A leucine on a helix near the C-terminal end of the target sat at the heart of this binding site, ringed by side chains from a nanobody (VHH). The target was ribosomal protein L7Ae from Bacillota.

Target sequence: MDSKEKLLGTLGLCQRAGKLKSGEFAVLEAIRKKTAIMVIVSNDASDNTKKEFSDKCSYYKVPIYFYGTMDELGHAIGKDVRTSLAITDAGFAKTLIKNLLSEKSTEEM

Starting nanobody: QLQLVESGGGLVQAGGSMRLSCAASRNVIFYFMGWHRQAPGKQRELVAKILANVAFYADSVKGRFTISRDNTKNTVYLQMNSLKVEDTAVYYCAALEDYDNTVYWGQGTQVTVSS

Residues are numbered sequentially along each chain, not by an antibody scheme. All structures and outcomes here were computed, and none came from an experiment.

That leucine was the target's L101. The binder's F32 in CDR1 and K49, L51, V54 and F56 in CDR2 gathered around it. To one side, the binder's D98 and Y99 in CDR3 met a target strand at F66, while its F30 rested on the loop leading into that strand. The nanobody's framework met the target's C-terminal tail. Each trial modified the working design, meaning the best one so far.

## Trial 1: L51N

With L51N in CDR2, the design ranked far lower than the start. The leucine had nestled among the target's Y65, I97 and L101, whereas the variant could not be placed on the target with confidence. A polar amide probably suited this greasy patch poorly, and the leucine stayed.

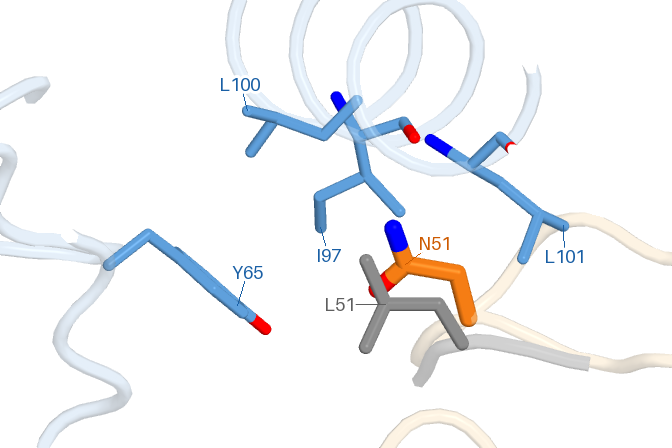
L51N is laid onto the earlier pose, with the old side chain gray, the new one orange and target residues Y65, I97, L100 and L101 blue. Each close-up shows one of several predicted models, with close polar atoms joined by dashes; some don't hold up in repeat predictions, and the text doesn't count them.

## Trial 2: A94E

A94E, at the base of CDR3, brought a large predicted loss and was dropped. The alanine had touched the target's T106, and no reliable pose emerged with glutamate. A long, charged side chain may have been hard to fit where a methyl group had been.

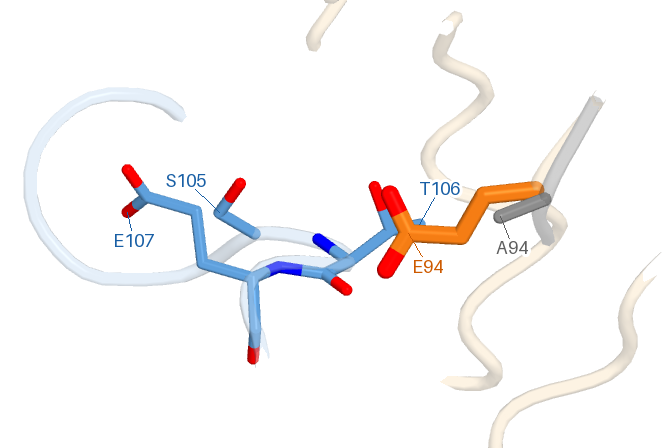
A94E is laid onto the earlier pose beside target residues S105, T106 and E107.

## Trial 3: Y99R

The CDR3 replacement Y99R was predicted to bind more tightly and became the working design. Tyrosine and arginine both lay against the target's F66, so the contacts did not explain the gain. Arginine may have suited the spot because its long stem can cover a ring while its charge stays in water.

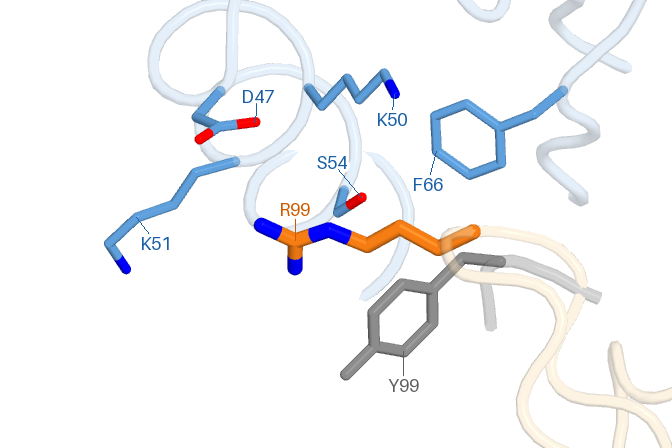
Y99R is shown with target residues D47, K50, K51, S54 and F66.

## Trial 4: F56E and D98S

Together, F56E in CDR2 and D98S in CDR3 ranked higher, and both were carried forward. By this point the binder's F56 only grazed the target's L101, whereas glutamate lay against L101 and S102 and hydrogen-bonded to S102. Serine kept the aspartate's hydrogen bond to the target's F66 backbone but gave up its salt bridge with K104.

The binder's N101 picked up a hydrogen bond to that lysine, and its H36 moved from the target's T106 and E107 to M109. With so much shifting, neither replacement could be credited alone.

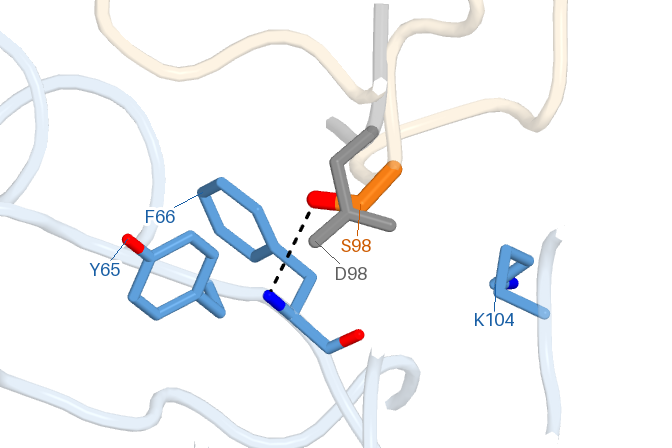
D98S is shown with target residues Y65, F66 and K104.

## Trial 5: S98M

S98M was predicted to destabilize the complex severely, so serine remained. Methionine lay across the target's Y65 and F66, but the hydrogen bond to the F66 backbone vanished, as did the one from the binder's H36 to the target's M109. Nonpolar contact was apparently a poor substitute for a polar partner at this strand.

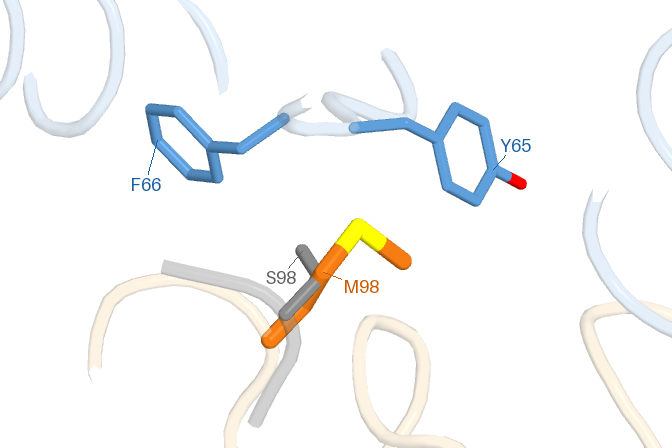
S98M appears beside target residues Y65 and F66.

## Trial 6: V103N

After V103N in CDR3, predicted affinity was about the same. Valine had only brushed the target's E108, while asparagine hydrogen-bonded to its backbone. Elsewhere, the binder's R99 lost a contact it had formed with the target's K50. The effects may have cancelled, or an exposed hydrogen bond may have been worth little. The working design kept valine.

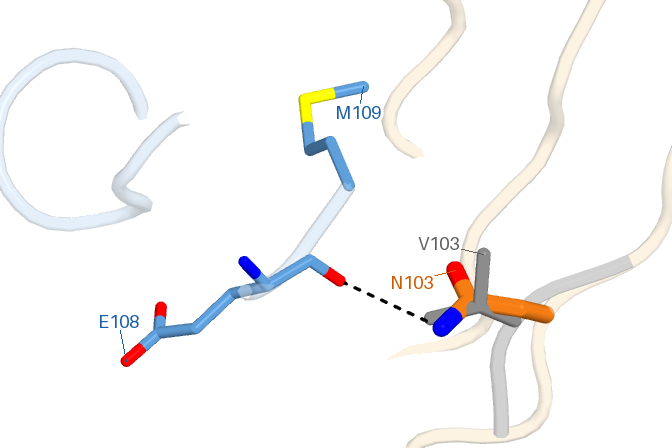
V103N is shown with target residues E108 and M109.

## Trial 7: L51V and A55H

The CDR2 pair L51V and A55H ranked far lower and was discarded. Leucine had reached the target's Y65, I97, L100 and L101, but the shorter valine reached only Y65 and L101. Histidine, like alanine, hardly met L101, and the binder's L96 lost the target's M109. Thinner packing at position 51 was a plausible cause, though the histidine could also have contributed.

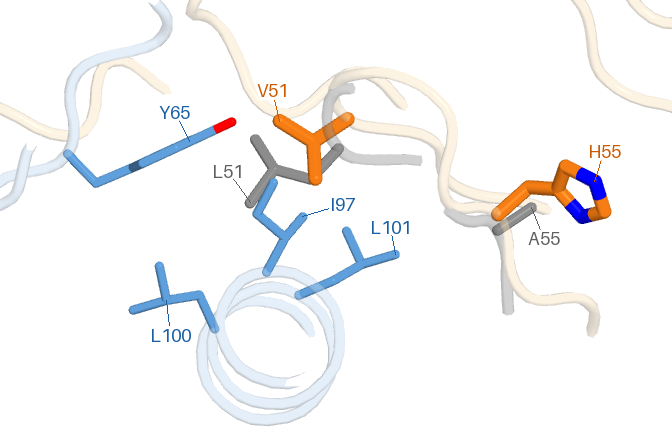
L51V and A55H appear with target residues Y65, I97, L100 and L101.

## Trial 8: L96D

With L96D in CDR3, the nanobody was predicted to bind far more weakly. Leucine had rested against the target's K104, E108 and M109. Aspartate made a salt bridge with K104 but lost the other packing and put its negative charge near E108. Those costs seemed to outweigh the new ion pair, and leucine was retained.

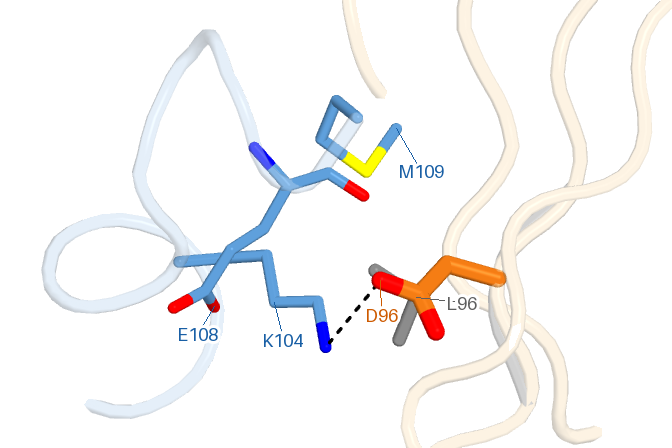
L96D is shown among target residues K104, E108 and M109.

## Trial 9: A52F

A52F in CDR2 gave a predicted loss and was set aside. Alanine had touched only the target's I97, while the ring also reached P63 and I64. However, the binder's F30 came away from the target's V62 and P63, and its H36 lost the hydrogen bond to M109. The larger side chain may have gained its contacts by displacing a neighbor.

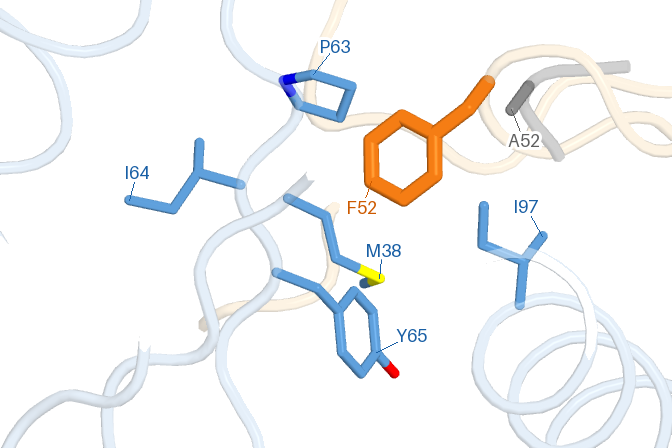
A52F is shown with target residues M38, P63, I64, Y65 and I97.

## Trial 10: L96Q

Predicted affinity was lower with L96Q, and the working design stood. Glutamine held on to the target's K104 but not E108 or M109, and the binder's R99 lost the target's K50. Alongside the steeper fall with aspartate, this suggested that nonpolar packing mattered here and that a negative charge added a further penalty.

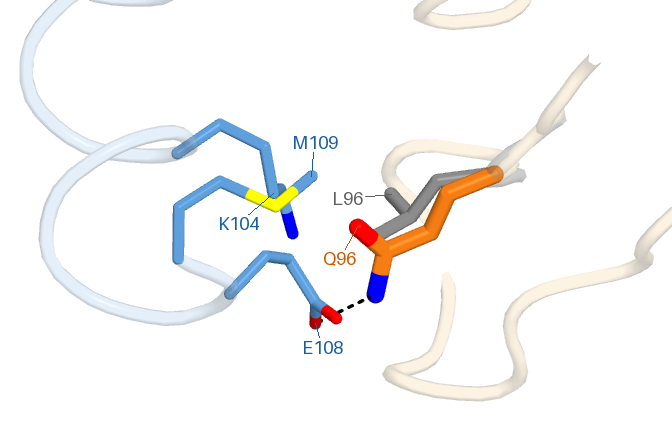
L96Q appears beside target residues K104, E108 and M109.

## Trial 11: A95K

A95K in CDR3 ranked far lower and was not kept. The alanine had no lasting contact with the target, and the variant's placement was uncertain, so the contacts offered no explanation. Perhaps a long lysine disturbed the shape of the loop.

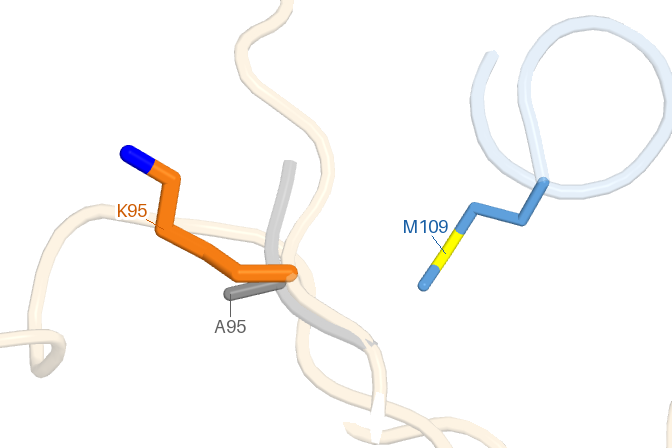
A95K is laid onto the earlier pose with target residue M109.

## Trial 12: S98E and R99V

Combining S98E with R99V produced a large predicted loss, and neither was adopted. Glutamate preserved the hydrogen bond to the target's F66 backbone and touched K104, while valine kept F66 but lost K50. The binder's H36 and L96 also lost contacts with the target's M109, and its L51 with L100. The pair may have shifted the wider interface, but their effects could not be separated.

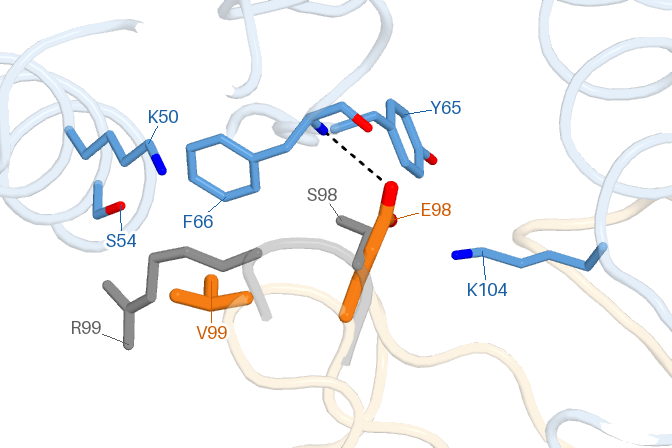
S98E and R99V are shown with target residues K50, S54, Y65, F66 and K104.

## Trial 13: L51H and A95S

The variant carrying L51H and A95S was predicted to bind much more weakly and was dropped. Histidine hydrogen-bonded to the target's Y65 and still met I97, but let go of L100 and L101. Position 95 remained without a stable contact. The binder's F30 shifted, and its S98 lost the hydrogen bond to F66. The result fitted a preference for leucine at position 51, although A95S was never tested alone.

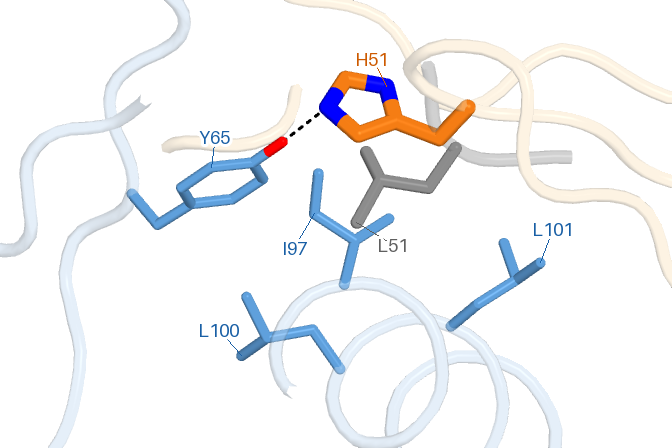
L51H is shown among target residues Y65, I97, L100 and L101.

## Trial 14: E56K

The charge reversal E56K ranked lower, leaving glutamate in place. Lysine still touched the target's L101 and hydrogen-bonded to S102, but no longer packed against that serine. With the target's K98 nearby, a positive side chain may have been less welcome than a negative one.

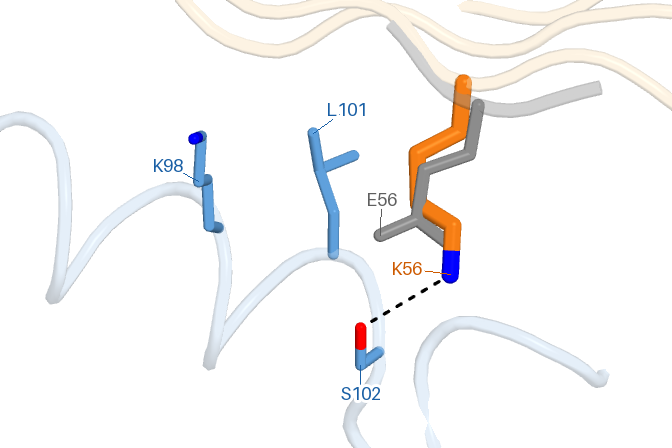
E56K appears with target residues K98, L101 and S102.

## Trial 15: F32Y

F32Y in CDR1 was predicted to stabilize the complex and joined the working design. The ring stayed against the target's L100, L101 and K104, although its contact with M109 lapsed, as did the hydrogen bond from the binder's H36 to M109. No new contact accounted for the gain. A hydroxyl may simply have suited the border between the leucines and the polar tail.

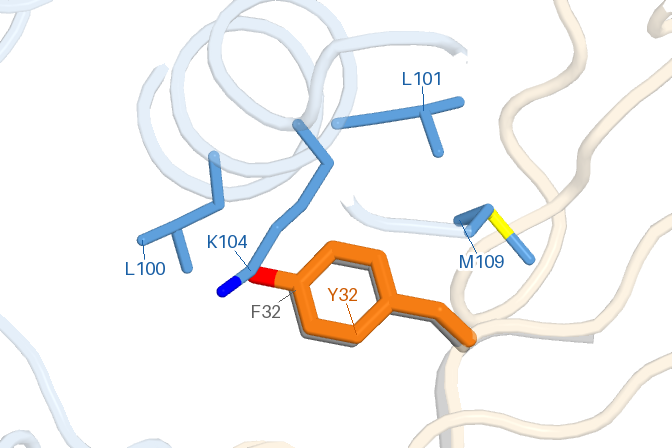
F32Y is shown with target residues L100, L101, K104 and M109.

## Trial 16: E56I

E56I lowered predicted affinity and was not carried forward. Isoleucine kept the contact with the target's L101 but lost both the packing and the hydrogen bond at S102. Since lysine had kept that bond and still fallen short, glutamate's advantage probably also involved its charge or its fit against S102.

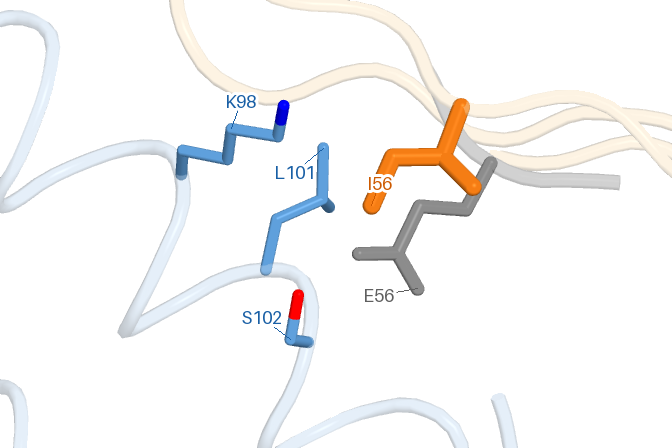
E56I appears beside target residues K98, L101 and S102.

## Trial 17: A55T

A55T ranked lower, so alanine stayed. Both side chains only skimmed the target's L101, and the binder's F30 gained contacts with the target's C57 and S58, none of which explained the loss. A bulkier residue might have altered the shape of CDR2, which could also have applied to the earlier histidine.

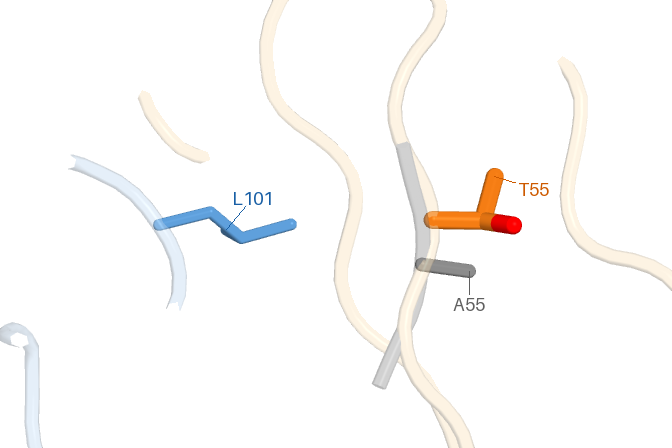
A55T is shown with target residue L101.

## Trial 18: V54Y

V54Y in CDR2 left the ranking essentially unchanged. Valine had covered the target's I97, K98 and L101, whereas tyrosine covered K94, I97 and K98. Exchanging one turn of the helix for another looked like an even trade, and the working design retained valine.

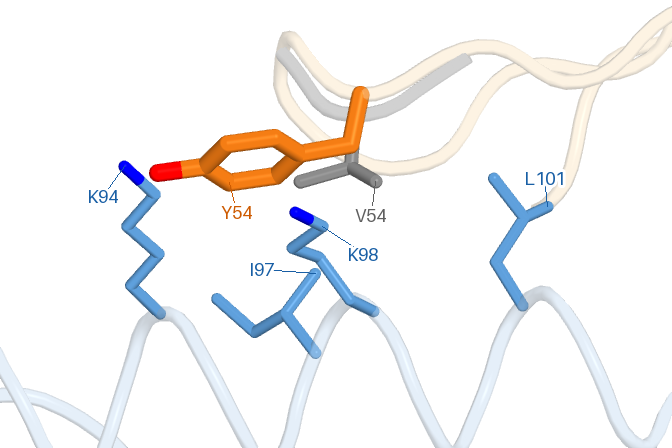
V54Y is shown with target residues K94, I97 and K98.

## Trial 19: F30S

F30S in CDR1 brought a large predicted gain and was kept. Phenylalanine had leaned on the target's V62 and P63. Serine instead sat against I64 and hydrogen-bonded to its backbone, while the binder's I29 took over the contact with P63. Removing the ring probably let CDR1 settle against the strand, whose backbone offered a polar partner.

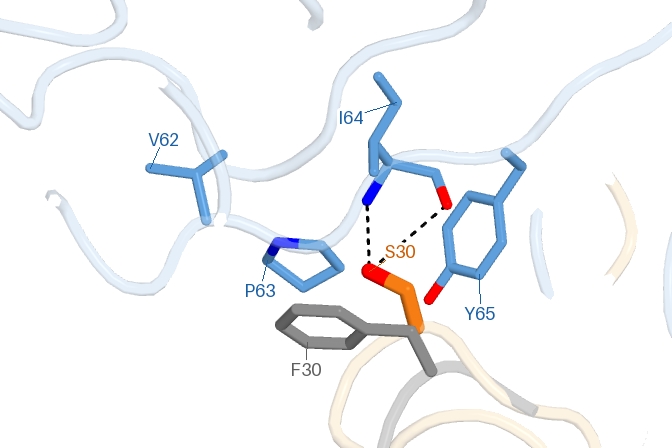
F30S appears with target residues V62, P63, I64 and Y65.

## What the predictions favored

The best design carried F30S, F32Y, F56E, D98S and Y99R. It ranked far higher than the start, and its interface was predicted with confidence.

Final nanobody: QLQLVESGGGLVQAGGSMRLSCAASRNVISYYMGWHRQAPGKQRELVAKILANVAEYADSVKGRFTISRDNTKNTVYLQMNSLKVEDTAVYYCAALESRDNTVYWGQGTQVTVSS

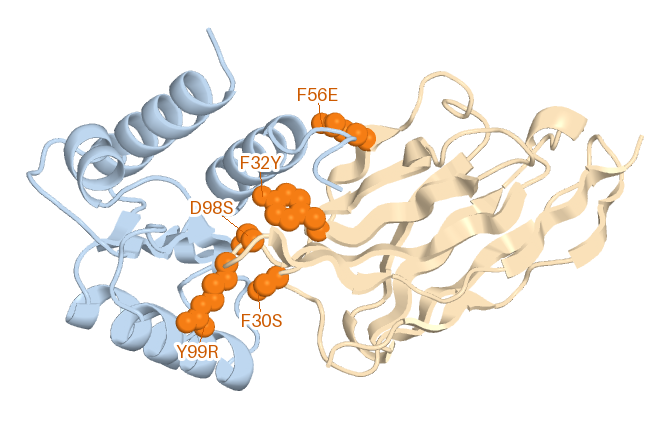
The whole final complex shows the target in pale blue, the binder in pale orange and the side chains that differ from the start as orange spheres.

The predictions favored a nonpolar center over the target's Y65, I97, L100 and L101. The binder's L51 spanned that patch, flanked by a small A52, an aromatic Y32 and V54, where tyrosine was also tolerated. The binder's K49, never varied, hydrogen-bonded to the target's backbone at L101 and K104. Against the tail, leucine was preferred at binder position 96, even among charged neighbors.

Around that center, they favored polar side chains. Small serines at binder positions 30 and 98 hydrogen-bonded to the target's strand backbone at I64 and F66. Glutamate at 56 met the target's S102, and arginine at 99 lay along its K50 and F66.

The changes to avoid, by these predictions, were shorter or polar side chains at binder position 51, polar ones at 96, long charged ones at 94 and 95, added bulk at 52 and 55, methionine at 98, and lysine or isoleucine at 56. As modelled, this target wanted its hydrophobic patch snugly covered and its strand met by small hydrogen-bonding residues.